Substitutions in a nanobody modelled against a Bacillota FeS cluster biogenesis protein

The target was an FeS cluster biogenesis domain-containing protein from Bacillota.

Target sequence: MKINITNTAKENLDKILEASGKEYFKLVPGSRSCCDIIFTLVASDKSENDKMYENDKYKFLIEEDLDGIYDKIDVDYITEGFTKGFSIVAK

Starting nanobody (VHH), numbered sequentially rather than by an antibody scheme: EVQLVESGGGLVQAGGSLGLSCSASGLTISDYDMGWYRQAPGKQREFVARIYDDGGTLYADTVKGRFTISRDNAKNTVYLQMNSLKPEDTAVYYCSSGLGNVILYWGQGTLVTVSS

Folding the sequences together gives this model.
Amino acid sequence: MKINITNTAKENLDKILEASGKEYFKLVPGSRSCCDIIFTLVASDKSENDKMYENDKYKFLIEEDLDGIYDKIDVDYITEGFTKGFSIVAK
Amino acid sequence: EVQLVESGGGLVQAGGSLGLSCSASGLTISDYDMGWYRQAPGKQREFVARIYDDGGTLYADTVKGRFTISRDNAKNTVYLQMNSLKPEDTAVYYCSSGLGNVILYWGQGTLVTVSS
Repeated sequence: MKINITNTAKENLDKILEASGKEYFKLVPGSRSCCDIIFTLVASDKSENDKMYENDKYKFLIEEDLDGIYDKIDVDYITEGFTKGFSIVAK
Repeated sequence: EVQLVESGGGLVQAGGSLGLSCSASGLTISDYDMGWYRQAPGKQREFVARIYDDGGTLYADTVKGRFTISRDNAKNTVYLQMNSLKPEDTAVYYCSSGLGNVILYWGQGTLVTVSS
């Protein structure tokens, strides 16, 4: 599984690390569209059943039951429009 | 030390109104997306309302038209006006600060009980 992170997302992930004091970002399923899965982020400690994926300095966790289902996760931070925040889509 | 302190909770009859306040210390609320979540007994904490740093608002469908979030940056305070209250609105209400849908700080909560 490959995790892609935009520069705007990196800036905001850094703010979360500073504020939370946690080391990991756990990917939690939100809703499902036709061809994509939408996740949310939680700053977290690592559990035994978590699989870890790393991009740059950012460490992501996914539950073992969800590991291997997705090829790619795209992490962005949306700064325009009505719903601002992290956009996390799995394919 | 960041603190978010809620006030204004209490007992109210169905159809009534109640205003909540959240005073922040240790952070400047104009730099954050501020919000309200609630947790009824035996349920997961759920989103109620958010006010973004640019003034935009977002509401859960269950409270749209009844609840209004606002902020006063000069007082470092966030508000939730709750109208047309229903027994289903009974919960502990938590103030939050964060980045969009990711929450960084929580308040201790204030209990709202809506009697029929």

All structures and substitution effects described here were computed, and none was measured experimentally.

In round 1, the binder substitution L104R in CDR3 underperformed the starting design in silico. L104 had rested against I16 on a target helix, and with arginine the binder could not be placed reliably. A long, charged side chain probably suited this hydrophobic spot poorly.

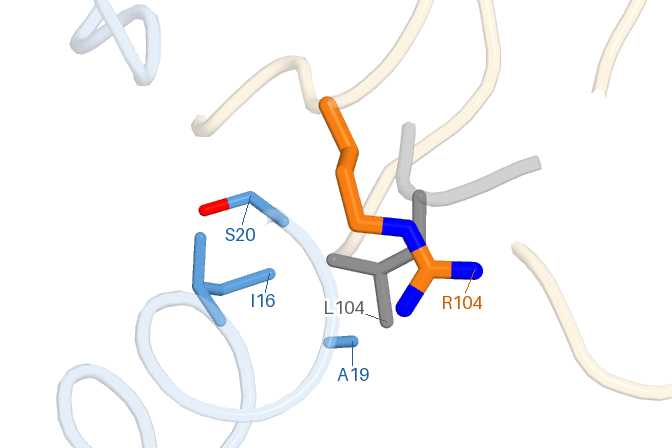
L104R near target I16, A19 and S20, with the old side chain gray, the new one orange and target residues blue. In every panel, a dashed line is a polar contact in that particular model; the description keeps to bonds found in a majority of the models.

Round 2 tried Y105L in CDR3, which scored on a par with the starting design, so the latter remained the incumbent. Y105 had only grazed target A19, and leucine made no lasting contact. The ring appeared to contribute little at this stage.

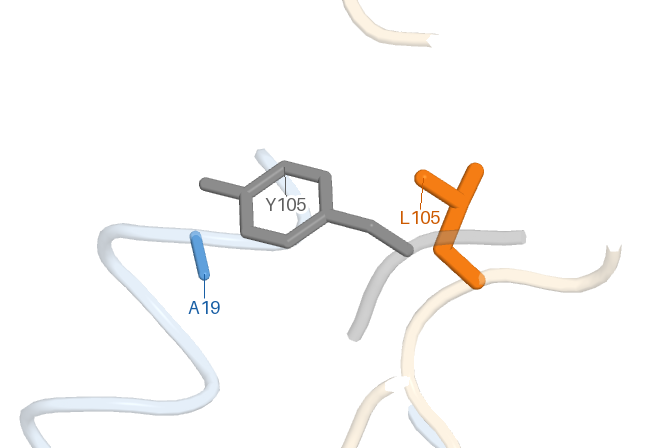
Y105L beside target A19.

Round 3, L99W in CDR3, underperformed the incumbent. Leucine had lain against target K15, whereas the tryptophan variant had no dependable binding pose. The indole may have been too large for the space beside the helix.

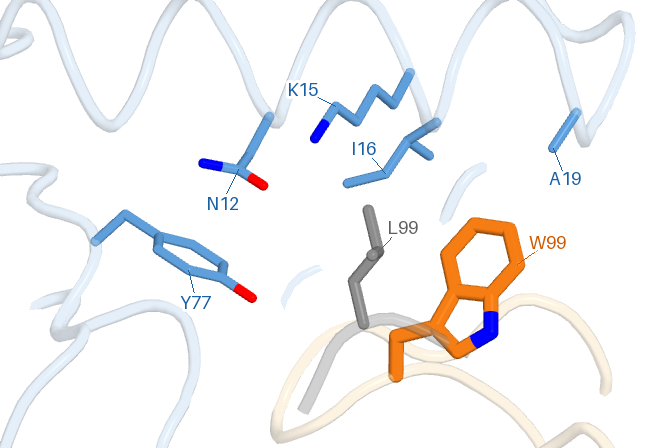
L99W with target N12, K15, I16, A19 and Y77.

In round 4, L104F underperformed in silico. Where leucine had met target I16, phenylalanine left the docking uncertain. Since both are hydrophobic, size or shape seemed to matter here as well.

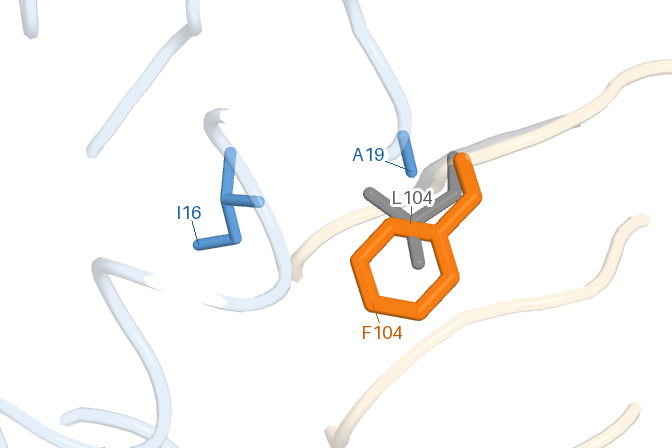
L104F, laid onto the earlier design's pose, near target I16 and A19.

Round 5 made Y52F in CDR2, and the variant underperformed. Y52 had leaned on K84 in a target loop, and without its hydroxyl no convincing complex was predicted. This suggested a polar role for that group, although the starting contacts showed only packing.

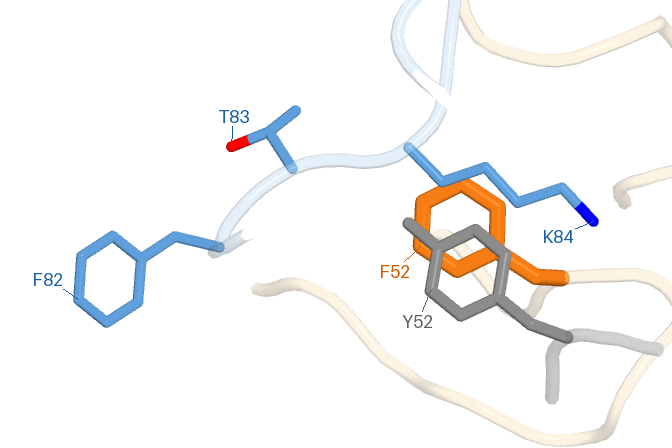
Y52F beside target F82, T83 and K84.

The CDR3 substitution G100W underperformed in round 6. Glycine had lightly brushed target Y77, K84 and G85, and the variant could not be positioned with confidence. There may have been no room for a large side chain, or the loop may have needed glycine's backbone freedom.

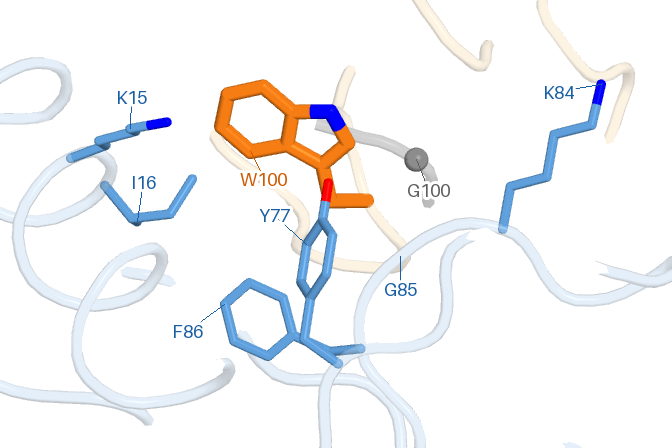
G100W among target K15, I16, Y77, K84, G85 and F86.

Round 7 tested L58A in CDR2, which underperformed and left the starting design in place. L58 had made only marginal contact with target T83, yet the alanine variant lacked a reliable pose. So slight a contact did not explain the result.

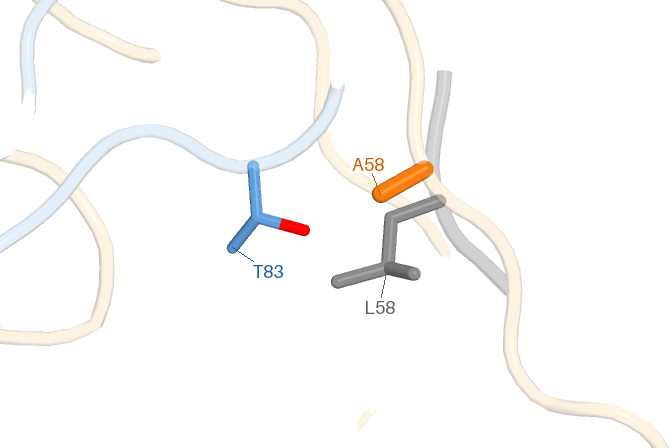
L58A near target T83.

In round 8, D53R/G56D in CDR2 outperformed the starting design in silico and became the incumbent. Neither position had held a steady contact before. R53 now hydrogen-bonded to target N12 and Y77, despite lying near the like charge of target K15, while D56 packed against target K84 and formed a salt bridge with it. This gave that lysine a second acidic partner alongside binder D54. Elsewhere, binder D33 gained a hydrogen bond to target Y77, and binder L99 reached target N12. The new polar contacts plausibly drove the gain, but neither substitution was tested alone.

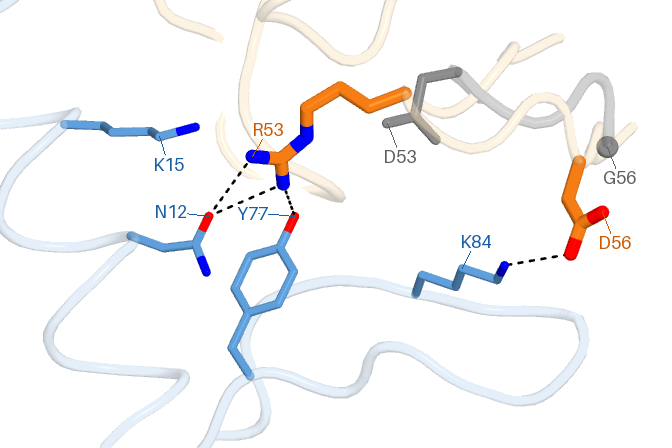
D53R/G56D with target N12, K15, Y77 and K84.

Round 9 introduced L99V, which outperformed the incumbent and was kept. Leucine had contacted target N12, K15 and I16; valine retained all three and added the target aromatics Y77 and F86. Binder Y32, R53 and L58 also gained packing against target A19, K15 and T83, respectively. That a shorter residue touched more of the target suggested that its compact, beta-branched shape let the surfaces settle closer together.

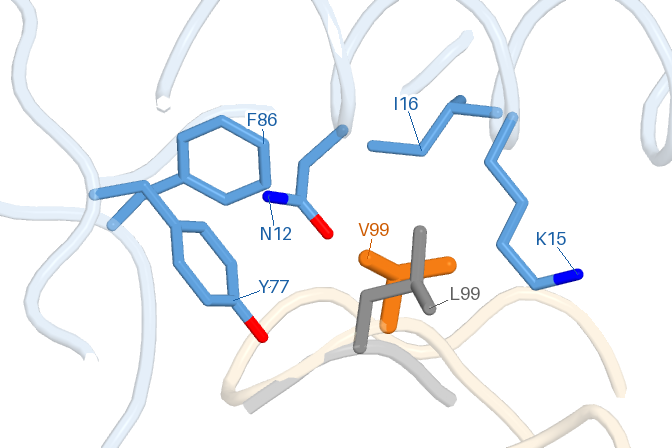
L99V among target N12, K15, I16, Y77 and F86.

In round 10, L58S/Y105G performed about level with the incumbent and was not adopted. Packing of binder L58 against target F82 and T83 dwindled to a light touch with serine. Glycine removed the hydrogen bond that Y105 by then made to the backbone of target A19, and binder N101 stopped packing against target G85. These contacts seemed dispensable in this background, unless the substitutions offset each other.

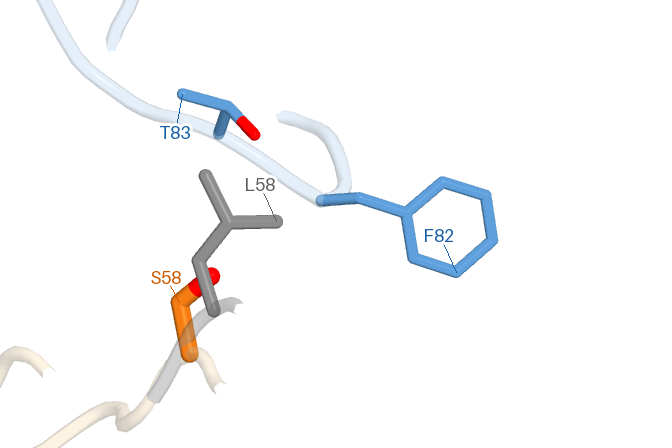
L58S beside target F82 and T83.

Round 11, V99I, roughly matched the incumbent, so valine stayed. Isoleucine held on to target N12, K15, I16 and Y77 but not F86, and binder R53 lost its packing with target K15. Isoleucine shares leucine's size and valine's branching, so branching near the backbone may have mattered more than small size alone.

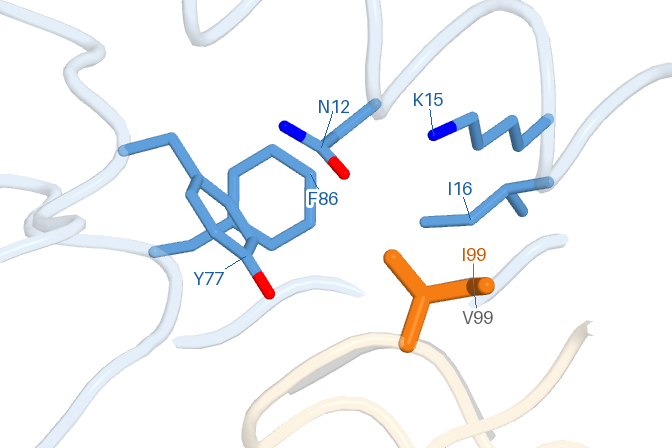
V99I with target N12, K15, I16, Y77 and F86.

With L104V, round 12 outperformed the incumbent in silico, and the substitution was carried forward. Leucine had packed only against target I16, whereas valine covered I16, A19 and S20 along the helix. Neighbouring binder Y105 also gained packing with target A19. Taken with the arginine and phenylalanine results, this suggested that a short hydrophobic side chain lay best against this face.

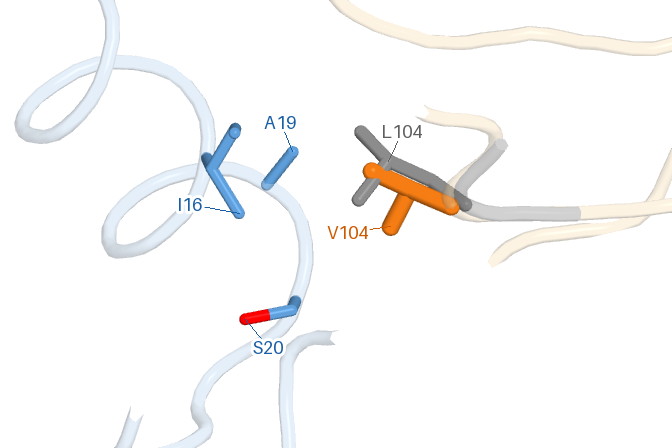
L104V against target I16, A19 and S20.

In round 13, Y32M in CDR1 outperformed the incumbent and took its place. Methionine rested on target A19, as tyrosine had. Binder N101 gained packing against target F86, while target Y77 lost its hydrogen bond from binder R53 and its packing with binder V99. A flexible, nonpolar side chain may have fitted the small alanine better, but this mixed exchange of contacts did not clearly account for the gain.

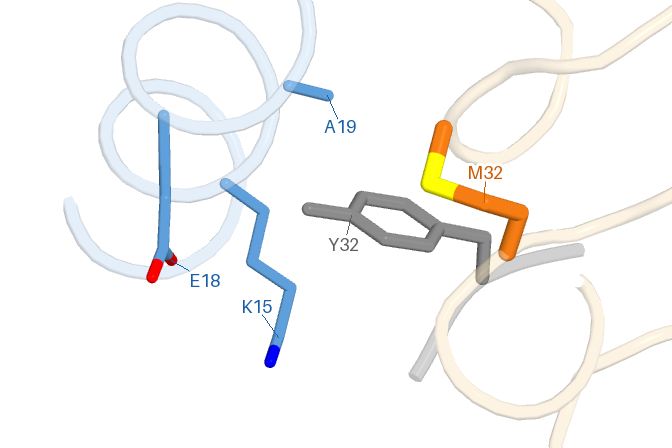
Y32M near target K15, E18 and A19.

Round 14 combined L58V/V104A and underperformed by a wide margin. Binder position 58 skimmed target F82 and T83 both before and after. V104, which in this incumbent packed only against target S20, passed that contact to alanine, and binder V99 regained target Y77. The contacts therefore offered little explanation. Alanine may have buried too little surface, but its effect could not be separated from that of L58V.

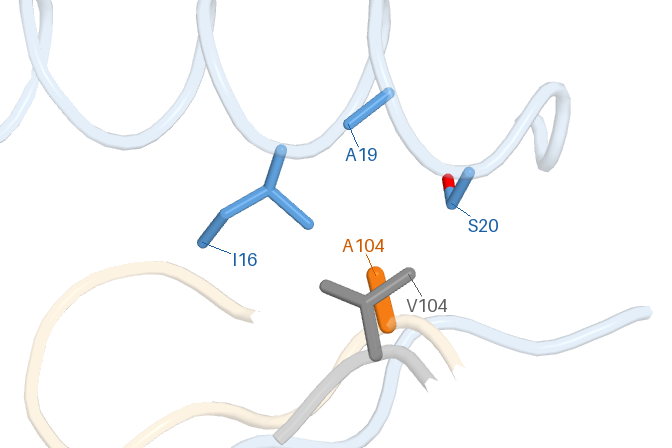
V104A beside target I16, A19 and S20.

In round 15, Y52W/Y105G heavily underperformed in silico. Tryptophan preserved both the packing against target K84 and the hydrogen bond to its backbone that Y52 made in the incumbent. Glycine gave up the bond to the backbone of target A19, and binder N101 lost its packing with target F86. New contacts from binder R53, V99 and V104 to target Y77, F86 and I16, respectively, did not compensate. The tolerance of Y105G in round 10 cast suspicion on the bulkier W52, but the background had changed and neither substitution was isolated.

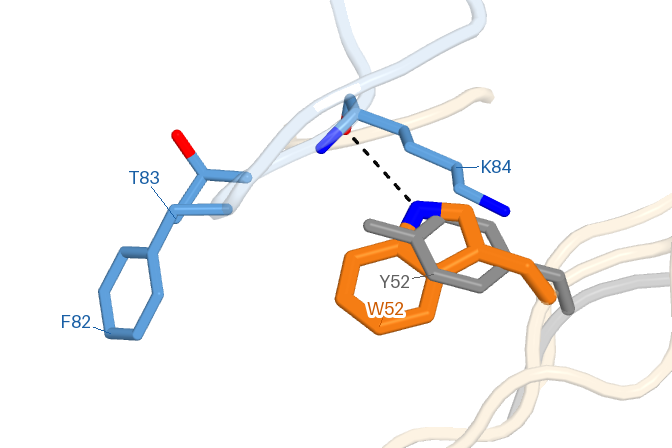
Y52W with target F82, T83 and K84.

The CDR3 pair V99M/V102L greatly underperformed the incumbent in round 16. M99 kept target K15 and I16 but lost N12. L102 met the same hydrophobic target cluster as valine had, namely I16, L41 and F86, and binder V104 regained target I16. Both substitutions replaced a beta-branched residue with a longer one, which may have spoiled the loop's fit, though either could have been responsible.

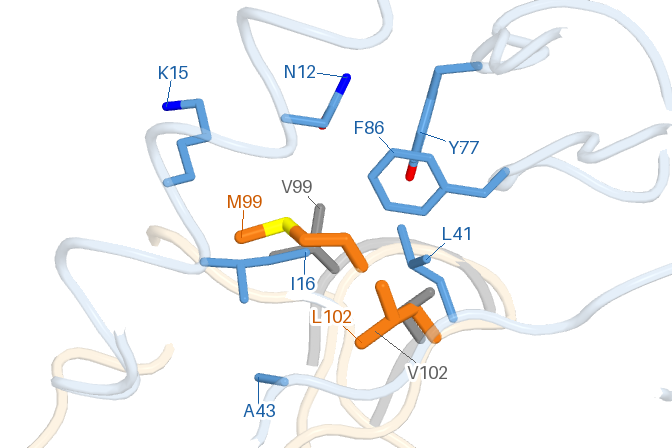
V99M/V102L among target N12, K15, I16, L41, A43, Y77 and F86.

Round 17 tried D33Y in CDR1, which underperformed severely. In the incumbent, aspartate sat at the edge of contact with target Y77, and with tyrosine no trustworthy pose emerged. Crowding by the ring or loss of the charge was conceivable, but the faint original contact did not settle the matter.

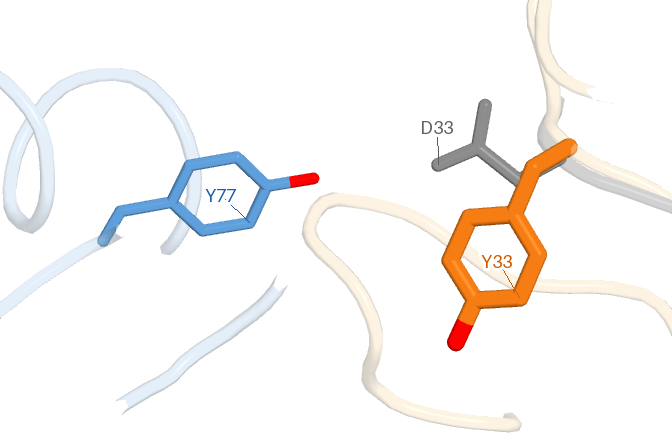
D33Y, laid onto the earlier design's pose, near target Y77.

In round 18, V104T underperformed in silico and valine was retained. Threonine still packed against target S20. Binder R53 and V99 recovered their contacts with target Y77 and binder Y105 reached target S20, while binder N101 lost its packing with target F86. Because threonine is shaped like valine with a hydroxyl in place of a methyl, the position appeared to prefer nonpolar character as well as compactness.

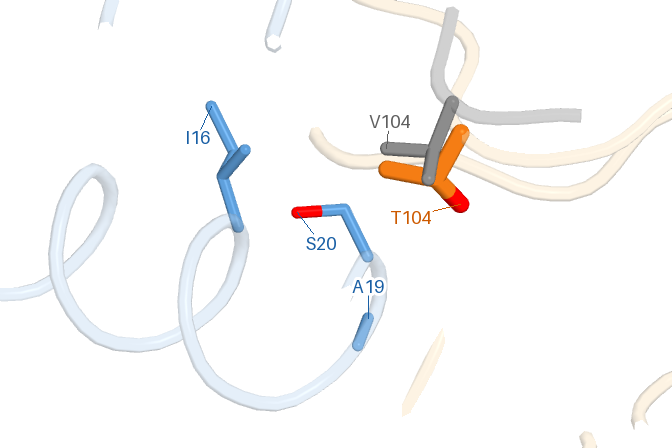
V104T near target I16, A19 and S20.

The best design overall was the incumbent from round 13, carrying Y32M/D53R/G56D/L99V/L104V. It far outperformed the starting nanobody in silico, and its interface was predicted with confidence.

Final sequence: EVQLVESGGGLVQAGGSLGLSCSASGLTISDMDMGWYRQAPGKQREFVARIYRDGDTLYADTVKGRFTISRDNAKNTVYLQMNSLKPEDTAVYYCSSGVGNVIVYWGQGTLVTVSS

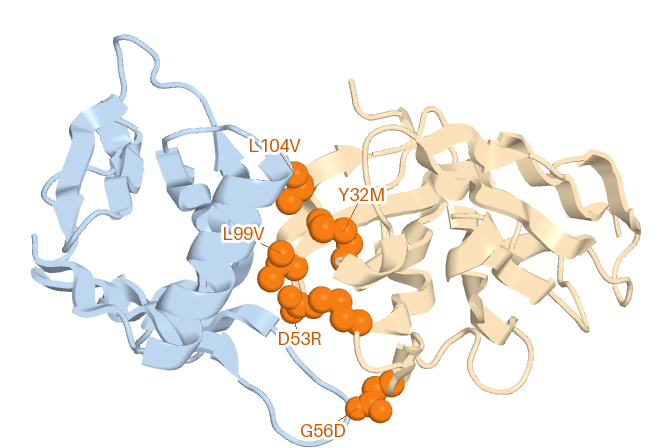
The whole final complex, with the target pale blue, the binder pale orange and side chains that differ from the start as orange spheres.

Against this target, the predictions favored a CDR3 with compact, beta-branched hydrophobic residues. Binder V99 lay on target N12, K15 and I16, with isoleucine doing about as well; binder V102 sat on target I16, L41 and F86; and binder V104 met target S20. Between them, the backbone of binder G100 hydrogen-bonded to target Y77, and binder N101 bonded to the backbone of target F86. At target A19, methionine was preferred to tyrosine at binder position 32, while binder Y105 looked more replaceable.

In CDR2 the predictions favored polar partners: Y52 with its hydroxyl and the acidic D54 and D56 around target K84, and R53 hydrogen-bonding to target N12. They disfavored large aromatics at binder positions 33, 99, 100 and 104, arginine or threonine at 104, phenylalanine at 52 and alanine at 58. The combinations L58V/V104A, Y52W/Y105G and V99M/V102L were also predicted to be best avoided, even though they preserved most contacts.